# Nanobody variants against a gamma-butyrobetaine hydroxylase-like domain

The nanobody covers a surface of strands and adjoining loops on its target, gamma-butyrobetaine hydroxylase-like N-terminal domain-containing protein. All structures here, and every verdict on whether a mutation helps or harms binding, are computed rather than measured.

Target sequence: MVMEAHVSLTAIERSDEDCILRFADGASFRIGYLSIRKRCQCAKCKPRQANEQRRMEFEEEIERYMLEKPSVEVVGRYAIRLVWPTGCSSGIHSFTHLREIAEELGTGL

Starting nanobody: QLQLVESGGGLVQAGGSLRLSCTASGSVDTMGWFRQGPGKEREFVASIRWDSGDTYYADSVKGRFTISRDNAKNTLYLQMNSLKSEDTAVYYCAAVTDKNSPLDFKHWGKGTRVTVSS

Backbone model:
Amino acid sequence: MVMEAHVSLTAIERSDEDCILRFADGASFRIGYLSIRKRCQCAKCKPRQANEQRRMEFEEEIERYMLEKPSVEVVGRYAIRLVWPTGCSSGIHSFTHLREIAEELGTGL
Amino acid sequence: QLQLVESGGGLVQAGGSLRLSCTASGSVDTMGWFRQGPGKEREFVASIRWDSGDTYYADSVKGRFTISRDNAKNTLYLQMNSLKSEDTAVYYCAAVTDKNSPLDFKHWGKGTRVTVSS
Repeated sequence: MVMEAHVSLTAIERSDEDCILRFADGASFRIGYLSIRKRCQCAKCKPRQANEQRRMEFEEEIERYMLEKPSVEVVGRYAIRLVWPTGCSSGIHSFTHLREIAEELGTGL
Repeated sequence: QLQLVESGGGLVQAGGSLRLSCTASGSVDTMGWFRQGPGKEREFVASIRWDSGDTYYADSVKGRFTISRDNAKNTLYLQMNSLKSEDTAVYYCAAVTDKNSPLDFKHWGKGTRVTVSS
């Protein structure tokens, strides 16, 4: 039921290899850009996460890709796009999706 | 280089009020307040988009704190009412200069200390 609760992202503090995501409920997470990249929801990346075999291959490819510090674009009122200098920029991450990624792959602060 | 200068910090009793100010030396898209309490990580407090005036608050301060701006003075304010000991922190002014990235705070002031005594 509550997986649909809105969790507002209020700030992103970007470092060279990771960032801190801050949410309105006071939760904050440090998470690597690679971890976010591996959960991209765009039409090209989502099918590559359809099962464990494909996900493993996708993640191995992403790990070989040397990611740089992304730009952030706000999309509507509930999402961001991370614009990678050398990679995919089609992925939009809802604030709810970002919170799920941060809880799974980030470190609570 | 954008400069952000906070003022207005001090010692105040619980239940009291305090107003913080922050003057920016140049153009901003979004400004906000963050705080860092003793032994804690820095946390978001409130922000305001400079052109629209849209405001955003951490849940812990809603109803007690009010963020505002004066465009003519290029100054950000934080009115803090009903202060609690948990509000004791160094308060930092922060700014976004890219209007397409209102959450990406890149510029930071040196902070102003607020101490709430019981």

Residues are numbered sequentially along each chain, not by an antibody scheme. Binder Phe34 and Phe44 rest against target Arg22, binder Arg42 pairs with target Glu13, and the binder's CDR3 loop runs past target Ile12, Arg14, Val72 and Val74. Each candidate carries mutations in the parent sequence, the best nanobody up to that point.

## p.Asp104Leu

The mutation p.Asp104Leu is expected to reduce affinity and is dropped. Binder Asp104 forms a salt bridge with target Arg14, whereas the leucine candidate cannot be placed reliably. Removing the acid while binder Lys106 remains near that arginine may leave their repulsion unbalanced.

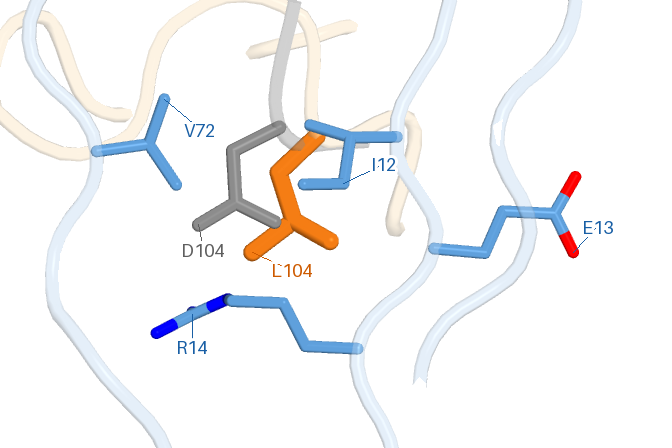
Binder p.Asp104Leu, with the old side chain gray and the new one orange, beside target Ile12, Arg14 and Val72 in blue. In every panel, a dashed line is a polar contact in that particular model; the discussion ignores those that don't recur across predictions.

## p.Arg49Trp, p.Pro102Leu, p.Asp104Thr and p.Lys106Asp

Together, p.Arg49Trp, p.Pro102Leu, p.Asp104Thr and p.Lys106Asp give a better predicted binder, which becomes the parent sequence. The salt bridge to target Arg14 moves to binder Asp106, replacing a like-charge encounter, and Thr104 still touches the arginine. Binder Trp49 reaches target Val74, where Arg49 has no steady partner, while Leu102 only grazes the valine that proline lies against. The improved charge pairing plausibly helps, but no mutation is isolated.

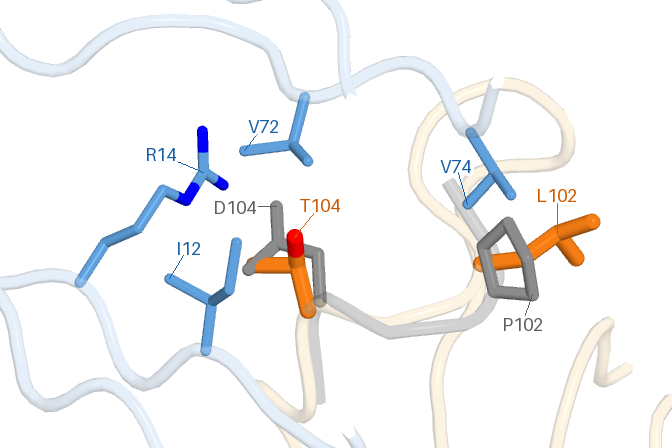
Binder p.Asp104Thr and p.Pro102Leu with target Arg14, Val72 and Val74.

## p.Thr104Ala and p.Asp106Gln

The pair p.Thr104Ala and p.Asp106Gln is strongly disfavored by the calculation and is not kept. Both original residues contact target Arg14, and neutral glutamine cannot preserve the salt bridge. That loss is a possible cause, though no dependable model of the complex emerges.

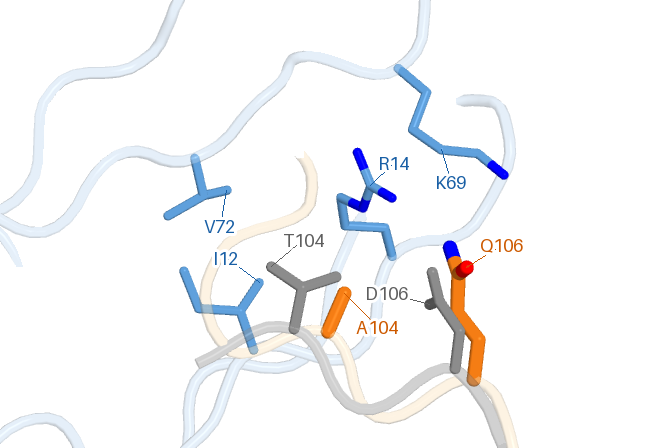
Binder p.Thr104Ala and p.Asp106Gln laid onto the parent's pose, near target Arg14, Lys69 and Val72.

## p.Leu102Pro

With p.Leu102Pro, the nanobody is predicted to bind far more weakly, so leucine stays. Proline makes fuller contact with target Val74 than leucine does, and binder Glu41 regains contact with target Leu109. These contacts do not explain the result.

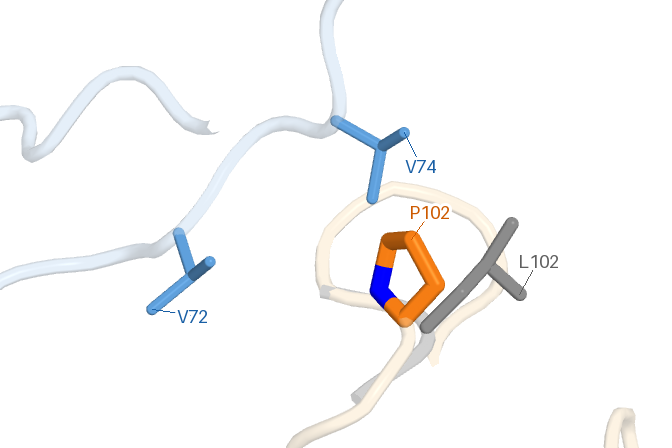
Binder p.Leu102Pro beside target Val72 and Val74.

## p.Trp49Arg and p.Leu103Ile

Combining p.Trp49Arg with p.Leu103Ile is expected to enhance affinity, and both enter the parent sequence. Binder Arg49 gives up tryptophan's contact with target Val74. Binder Ile103 keeps leucine's packing against target Leu9, Thr10 and Val74, and now also packs against target Ile12, its backbone hydrogen-bond partner. Binder Phe105 gains a backbone bond to the same residue. Beta-branched isoleucine favors extended backbones and may suit this strand pairing, although its effect is not separated from that of Arg49.

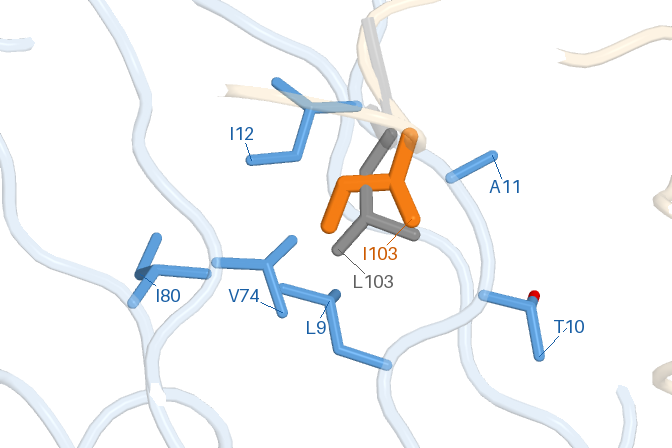
Binder p.Leu103Ile among target Leu9, Thr10, Ile12 and Val74.

## p.Leu102Ile and p.Thr104Asp

The candidate carrying p.Leu102Ile and p.Thr104Asp is a much poorer predicted binder and is set aside. In the parent sequence, Leu102 brushes target Val74 and Thr104 lies against target Arg14. The new contacts are uncertain, so either altered branching or a second acid near binder Asp106 could be responsible.

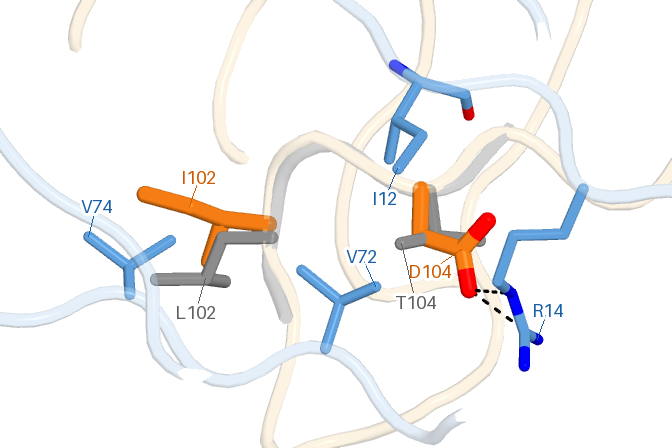
Binder p.Thr104Asp and p.Leu102Ile with target Arg14, Val72 and Val74.

## p.Ser101Leu

On its own, p.Ser101Leu is expected to reduce affinity sharply, and serine is retained. Binder Ser101 sits against target Val72, with a hydrogen bond between their backbones. The leucine candidate finds no convincing placement, perhaps because this close approach leaves little room.

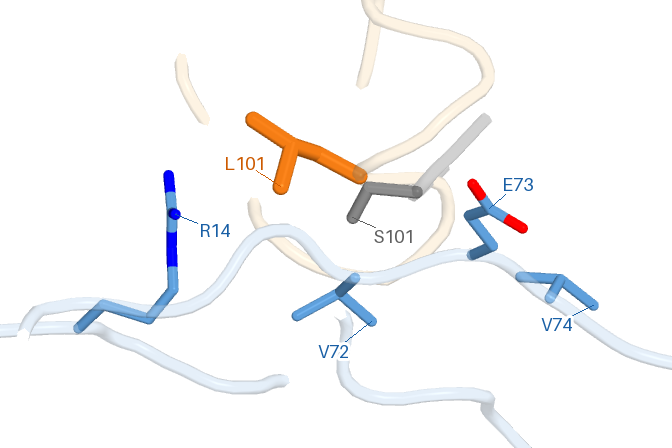
Binder p.Ser101Leu near target Val72, Glu73 and Val74.

## p.Asp29Tyr, p.Ile103Leu, p.Thr104Asp and p.Asp106Lys

The calculation disfavors the set p.Asp29Tyr, p.Ile103Leu, p.Thr104Asp and p.Asp106Lys, leaving the parent sequence unchanged. Binder position 29 has no steady contact either way. Binder Asp104 takes over the salt bridge to target Arg14, and Lys106 bonds to that arginine's backbone but approaches positively charged target Lys69. Target Ile12 loses its packing with binder position 103 and its backbone bond to Phe105. Looser strand pairing and charge repulsion may both contribute.

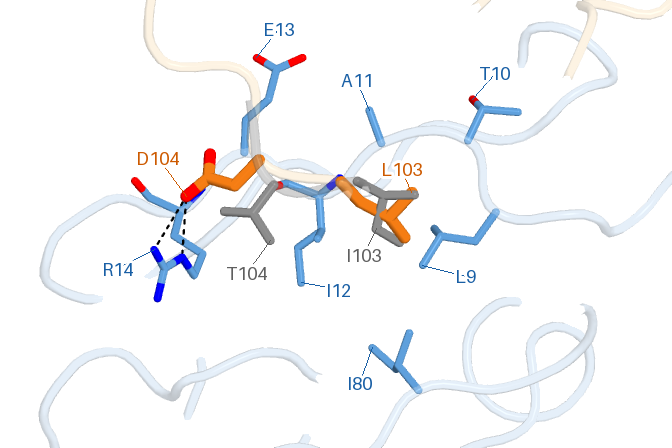
Binder p.Ile103Leu and p.Thr104Asp with target Leu9, Ala11, Ile12 and Arg14.

## p.Ile103Val

The mutation p.Ile103Val yields a far poorer predicted binder and is discarded. Binder Ile103 reaches target Leu9, Thr10, Ile12 and Val74, while the valine candidate has no trustworthy pose. Valine keeps the branching but is a carbon shorter, suggesting that reach into this hydrophobic patch matters.

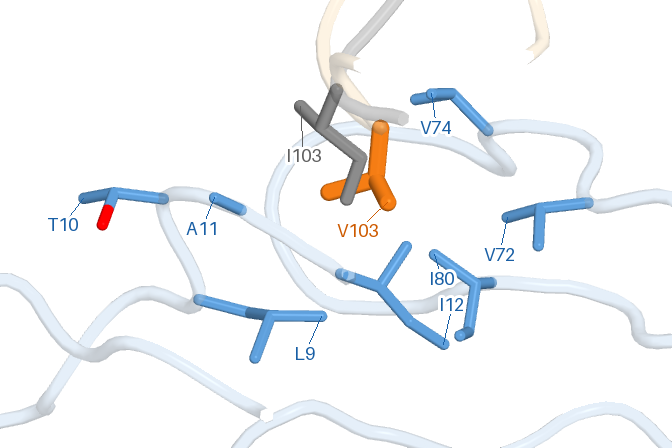
Binder p.Ile103Val among target Leu9, Ile12, Val74 and Ile80.

## p.Ser101Ile

A nanobody with p.Ser101Ile is predicted to bind much more weakly and is not carried forward. Its position on the target is unresolved. As with leucine, a larger hydrophobic side chain probably disrupts serine's close fit against target Val72.

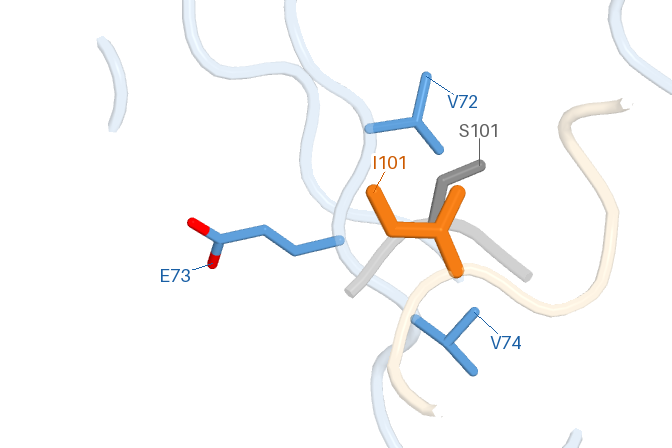
Binder p.Ser101Ile beside target Val72, Glu73 and Val74.

## p.Ile103Phe and p.Phe105Tyr

Pairing p.Ile103Phe with p.Phe105Tyr is heavily disfavored by the calculation, and neither is kept. Binder Ile103 and Phe105 both hydrogen-bond to the backbone of target Ile12, and Phe105 covers target Ala11. A new ring or an added hydroxyl might disturb this arrangement, but there is no reliable structure to distinguish them.

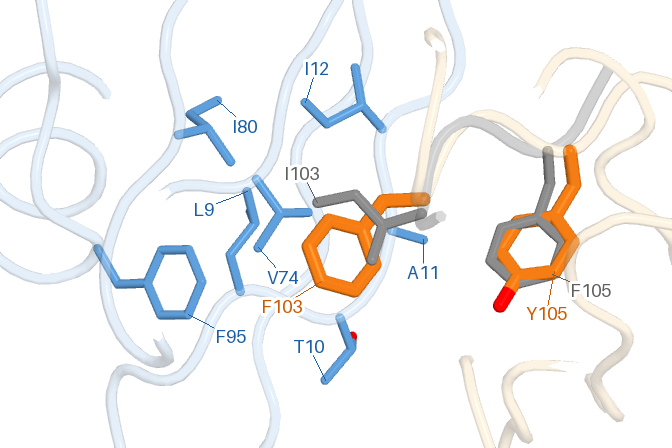
Binder p.Ile103Phe and p.Phe105Tyr with target Leu9, Ala11, Ile12 and Phe95.

## p.Asn100Lys, p.Ser101Val, p.Ile103Tyr and p.Thr104Tyr

Jointly, p.Asn100Lys, p.Ser101Val, p.Ile103Tyr and p.Thr104Tyr are expected to reduce affinity greatly, so the parent sequence stands. The original residues make backbone bonds to target Val74, Val72 and Ile12 and touch target Arg14. Every replacement is larger, so crowding is plausible, though the new contacts cannot be assigned.

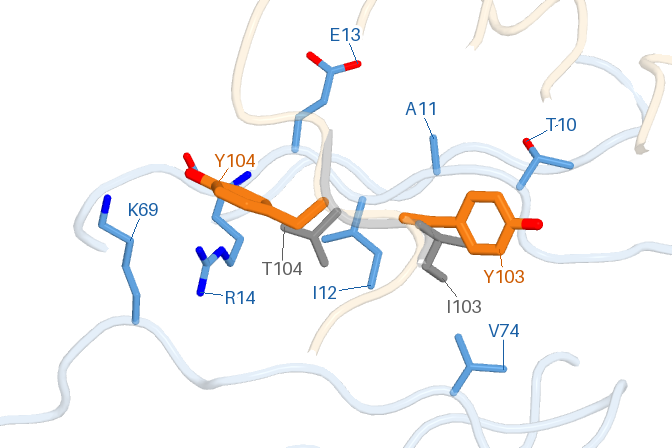
Binder p.Ile103Tyr and p.Thr104Tyr overlaid on the parent's pose, with target Ile12, Arg14 and Val74.

## p.Tyr56Glu, p.Ser101Phe, p.Phe105His and p.Asp106Tyr

Far weaker binding is predicted for the combination named above, and it is dropped. Binder Tyr56 only skims target Arg77, but Ser101, Phe105 and Asp106 engage target Val72, Ala11 and Arg14, respectively. Without a credible pose, bulk at binder position 101 and loss of the salt bridge remain only possible explanations.

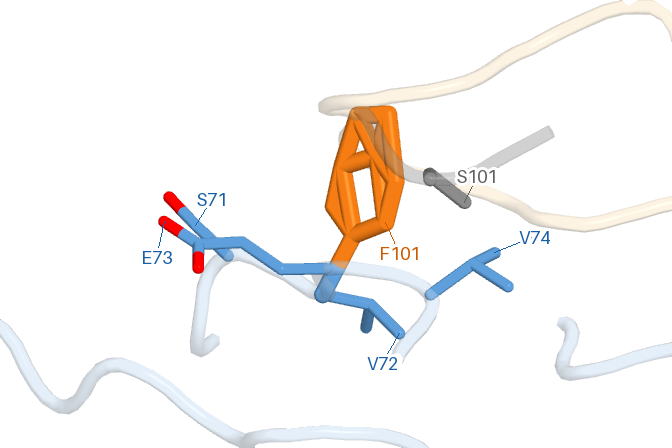
Binder p.Ser101Phe near target Ser71, Val72, Glu73 and Val74.

## p.Thr104Ala

With p.Thr104Ala alone, the candidate is predicted to bind more tightly and becomes the parent sequence. Binder Ala104 rests on target Val72, whereas threonine touches target Arg14. That arginine switches its salt bridge from binder Asp106 to Asp98, and binder Ser101 loses its backbone-to-backbone bond with target Val72 while staying in contact. The smaller side chain may let the loop settle differently. This points to p.Asp106Gln as the liability in the earlier pair, although the parent sequence differs.

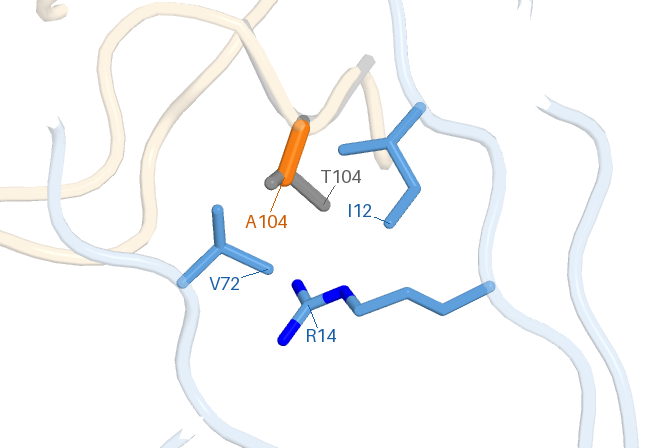
Binder p.Thr104Ala with target Ile12, Arg14 and Val72.

## p.Asn100Tyr and p.Ser101Thr

Introducing p.Asn100Tyr and p.Ser101Thr makes a poorer predicted binder, which is not retained. Binder Tyr100 forms a backbone bond with target Val74, which asparagine only grazes, but Thr101 lacks serine's hydrogen bond to target Val72. Binder Ile103 stops packing against target Ile12, and target Arg14 returns from binder Asp98 to Asp106. The losses appear to outweigh the gains.

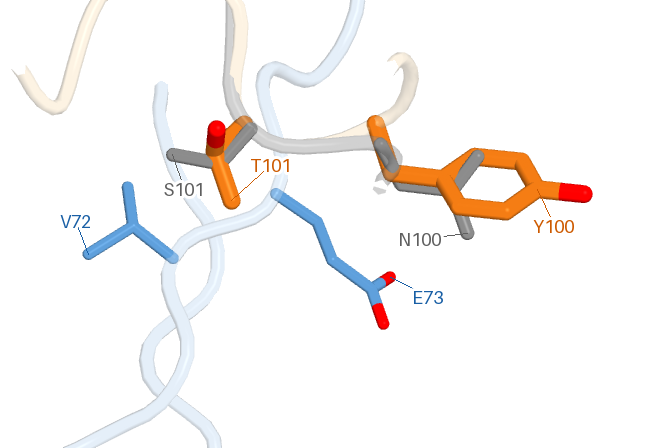
Binder p.Asn100Tyr and p.Ser101Thr beside target Val72 and Glu73.

## p.Asn100Leu and p.Ala104Trp

The mutations p.Asn100Leu and p.Ala104Trp are together strongly disfavored by the calculation and are left out. Binder Asn100 makes only light contact, while Ala104 fits against target Val72. Tryptophan may be too large for that space, but it is not tested alone and the complex is not confidently modelled.

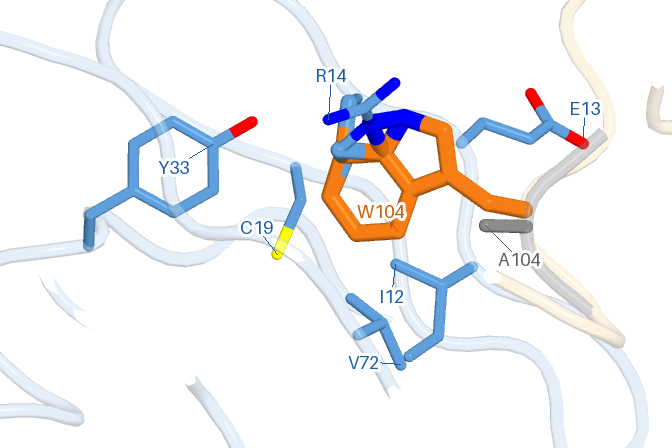
Binder p.Ala104Trp among target Ile12, Arg14, Tyr33 and Val72.

## p.Val28Thr, p.Asp51Asn, p.Ala104Asp and p.Asp106Tyr

The candidate with p.Val28Thr, p.Asp51Asn, p.Ala104Asp and p.Asp106Tyr is predicted to bind far more weakly and is not adopted. Of the original residues, only binder Ala104 steadily contacts the target, at Val72. A charge beside that valine could be costly, though the uncertain pose leaves the cause open.

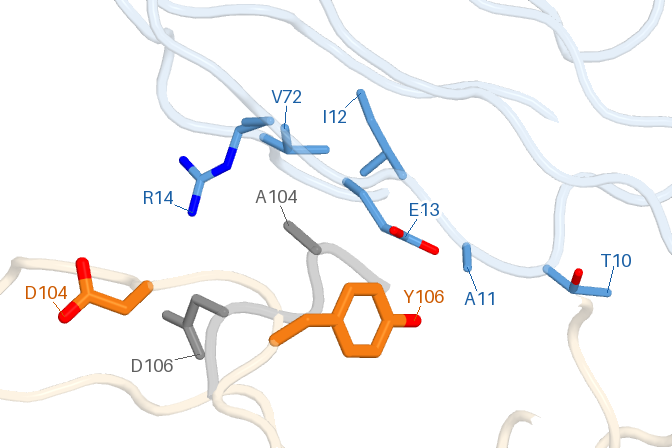
Binder p.Ala104Asp and p.Asp106Tyr laid onto the parent's pose, near target Ile12, Arg14 and Val72.

## The resulting design and what the target favors

Best design overall: QLQLVESGGGLVQAGGSLRLSCTASGSVDTMGWFRQGPGKEREFVASIRWDSGDTYYADSVKGRFTISRDNAKNTLYLQMNSLKSEDTAVYYCAAVTDKNSLIAFDHWGKGTRVTVSS

It differs from the start by p.Pro102Leu, p.Leu103Ile, p.Asp104Ala and p.Lys106Asp. It is a far better predicted binder, with an interface modelled at moderate confidence.

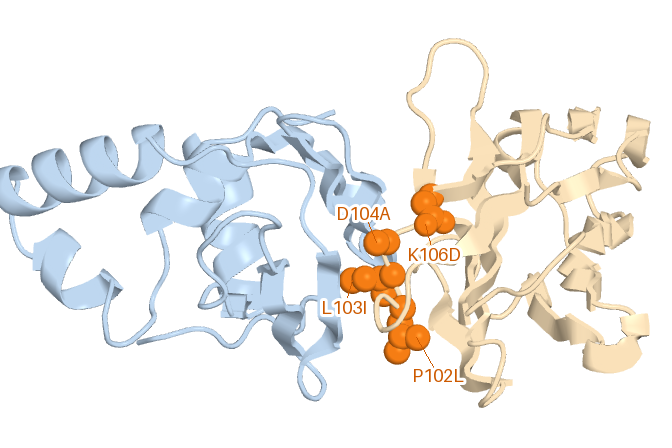
The whole final complex, with the target pale blue, the binder pale orange and side chains that differ from the start as orange spheres.

The predictions favor a loop that pairs with the backbone of target Ile12 through binder Ile103 and Phe105, with the isoleucine reaching the hydrophobic patch around target Leu9 and Val74. In the binder they prefer small serine at 101, leucine over proline at 102, and alanine over threonine at 104. Every retained design offers target Arg14 an acid, ultimately Asp98. Binder Phe34, Arg42, Phe44, Asp59 and Trp108 supply further contacts but are not varied.

The calculations argue against bulk at binder position 101 and a shorter side chain at 103. Less directly, because the evidence comes from combined mutations, they also disfavor aromatic residues at 103 or 104 and replacing the aspartate at 106.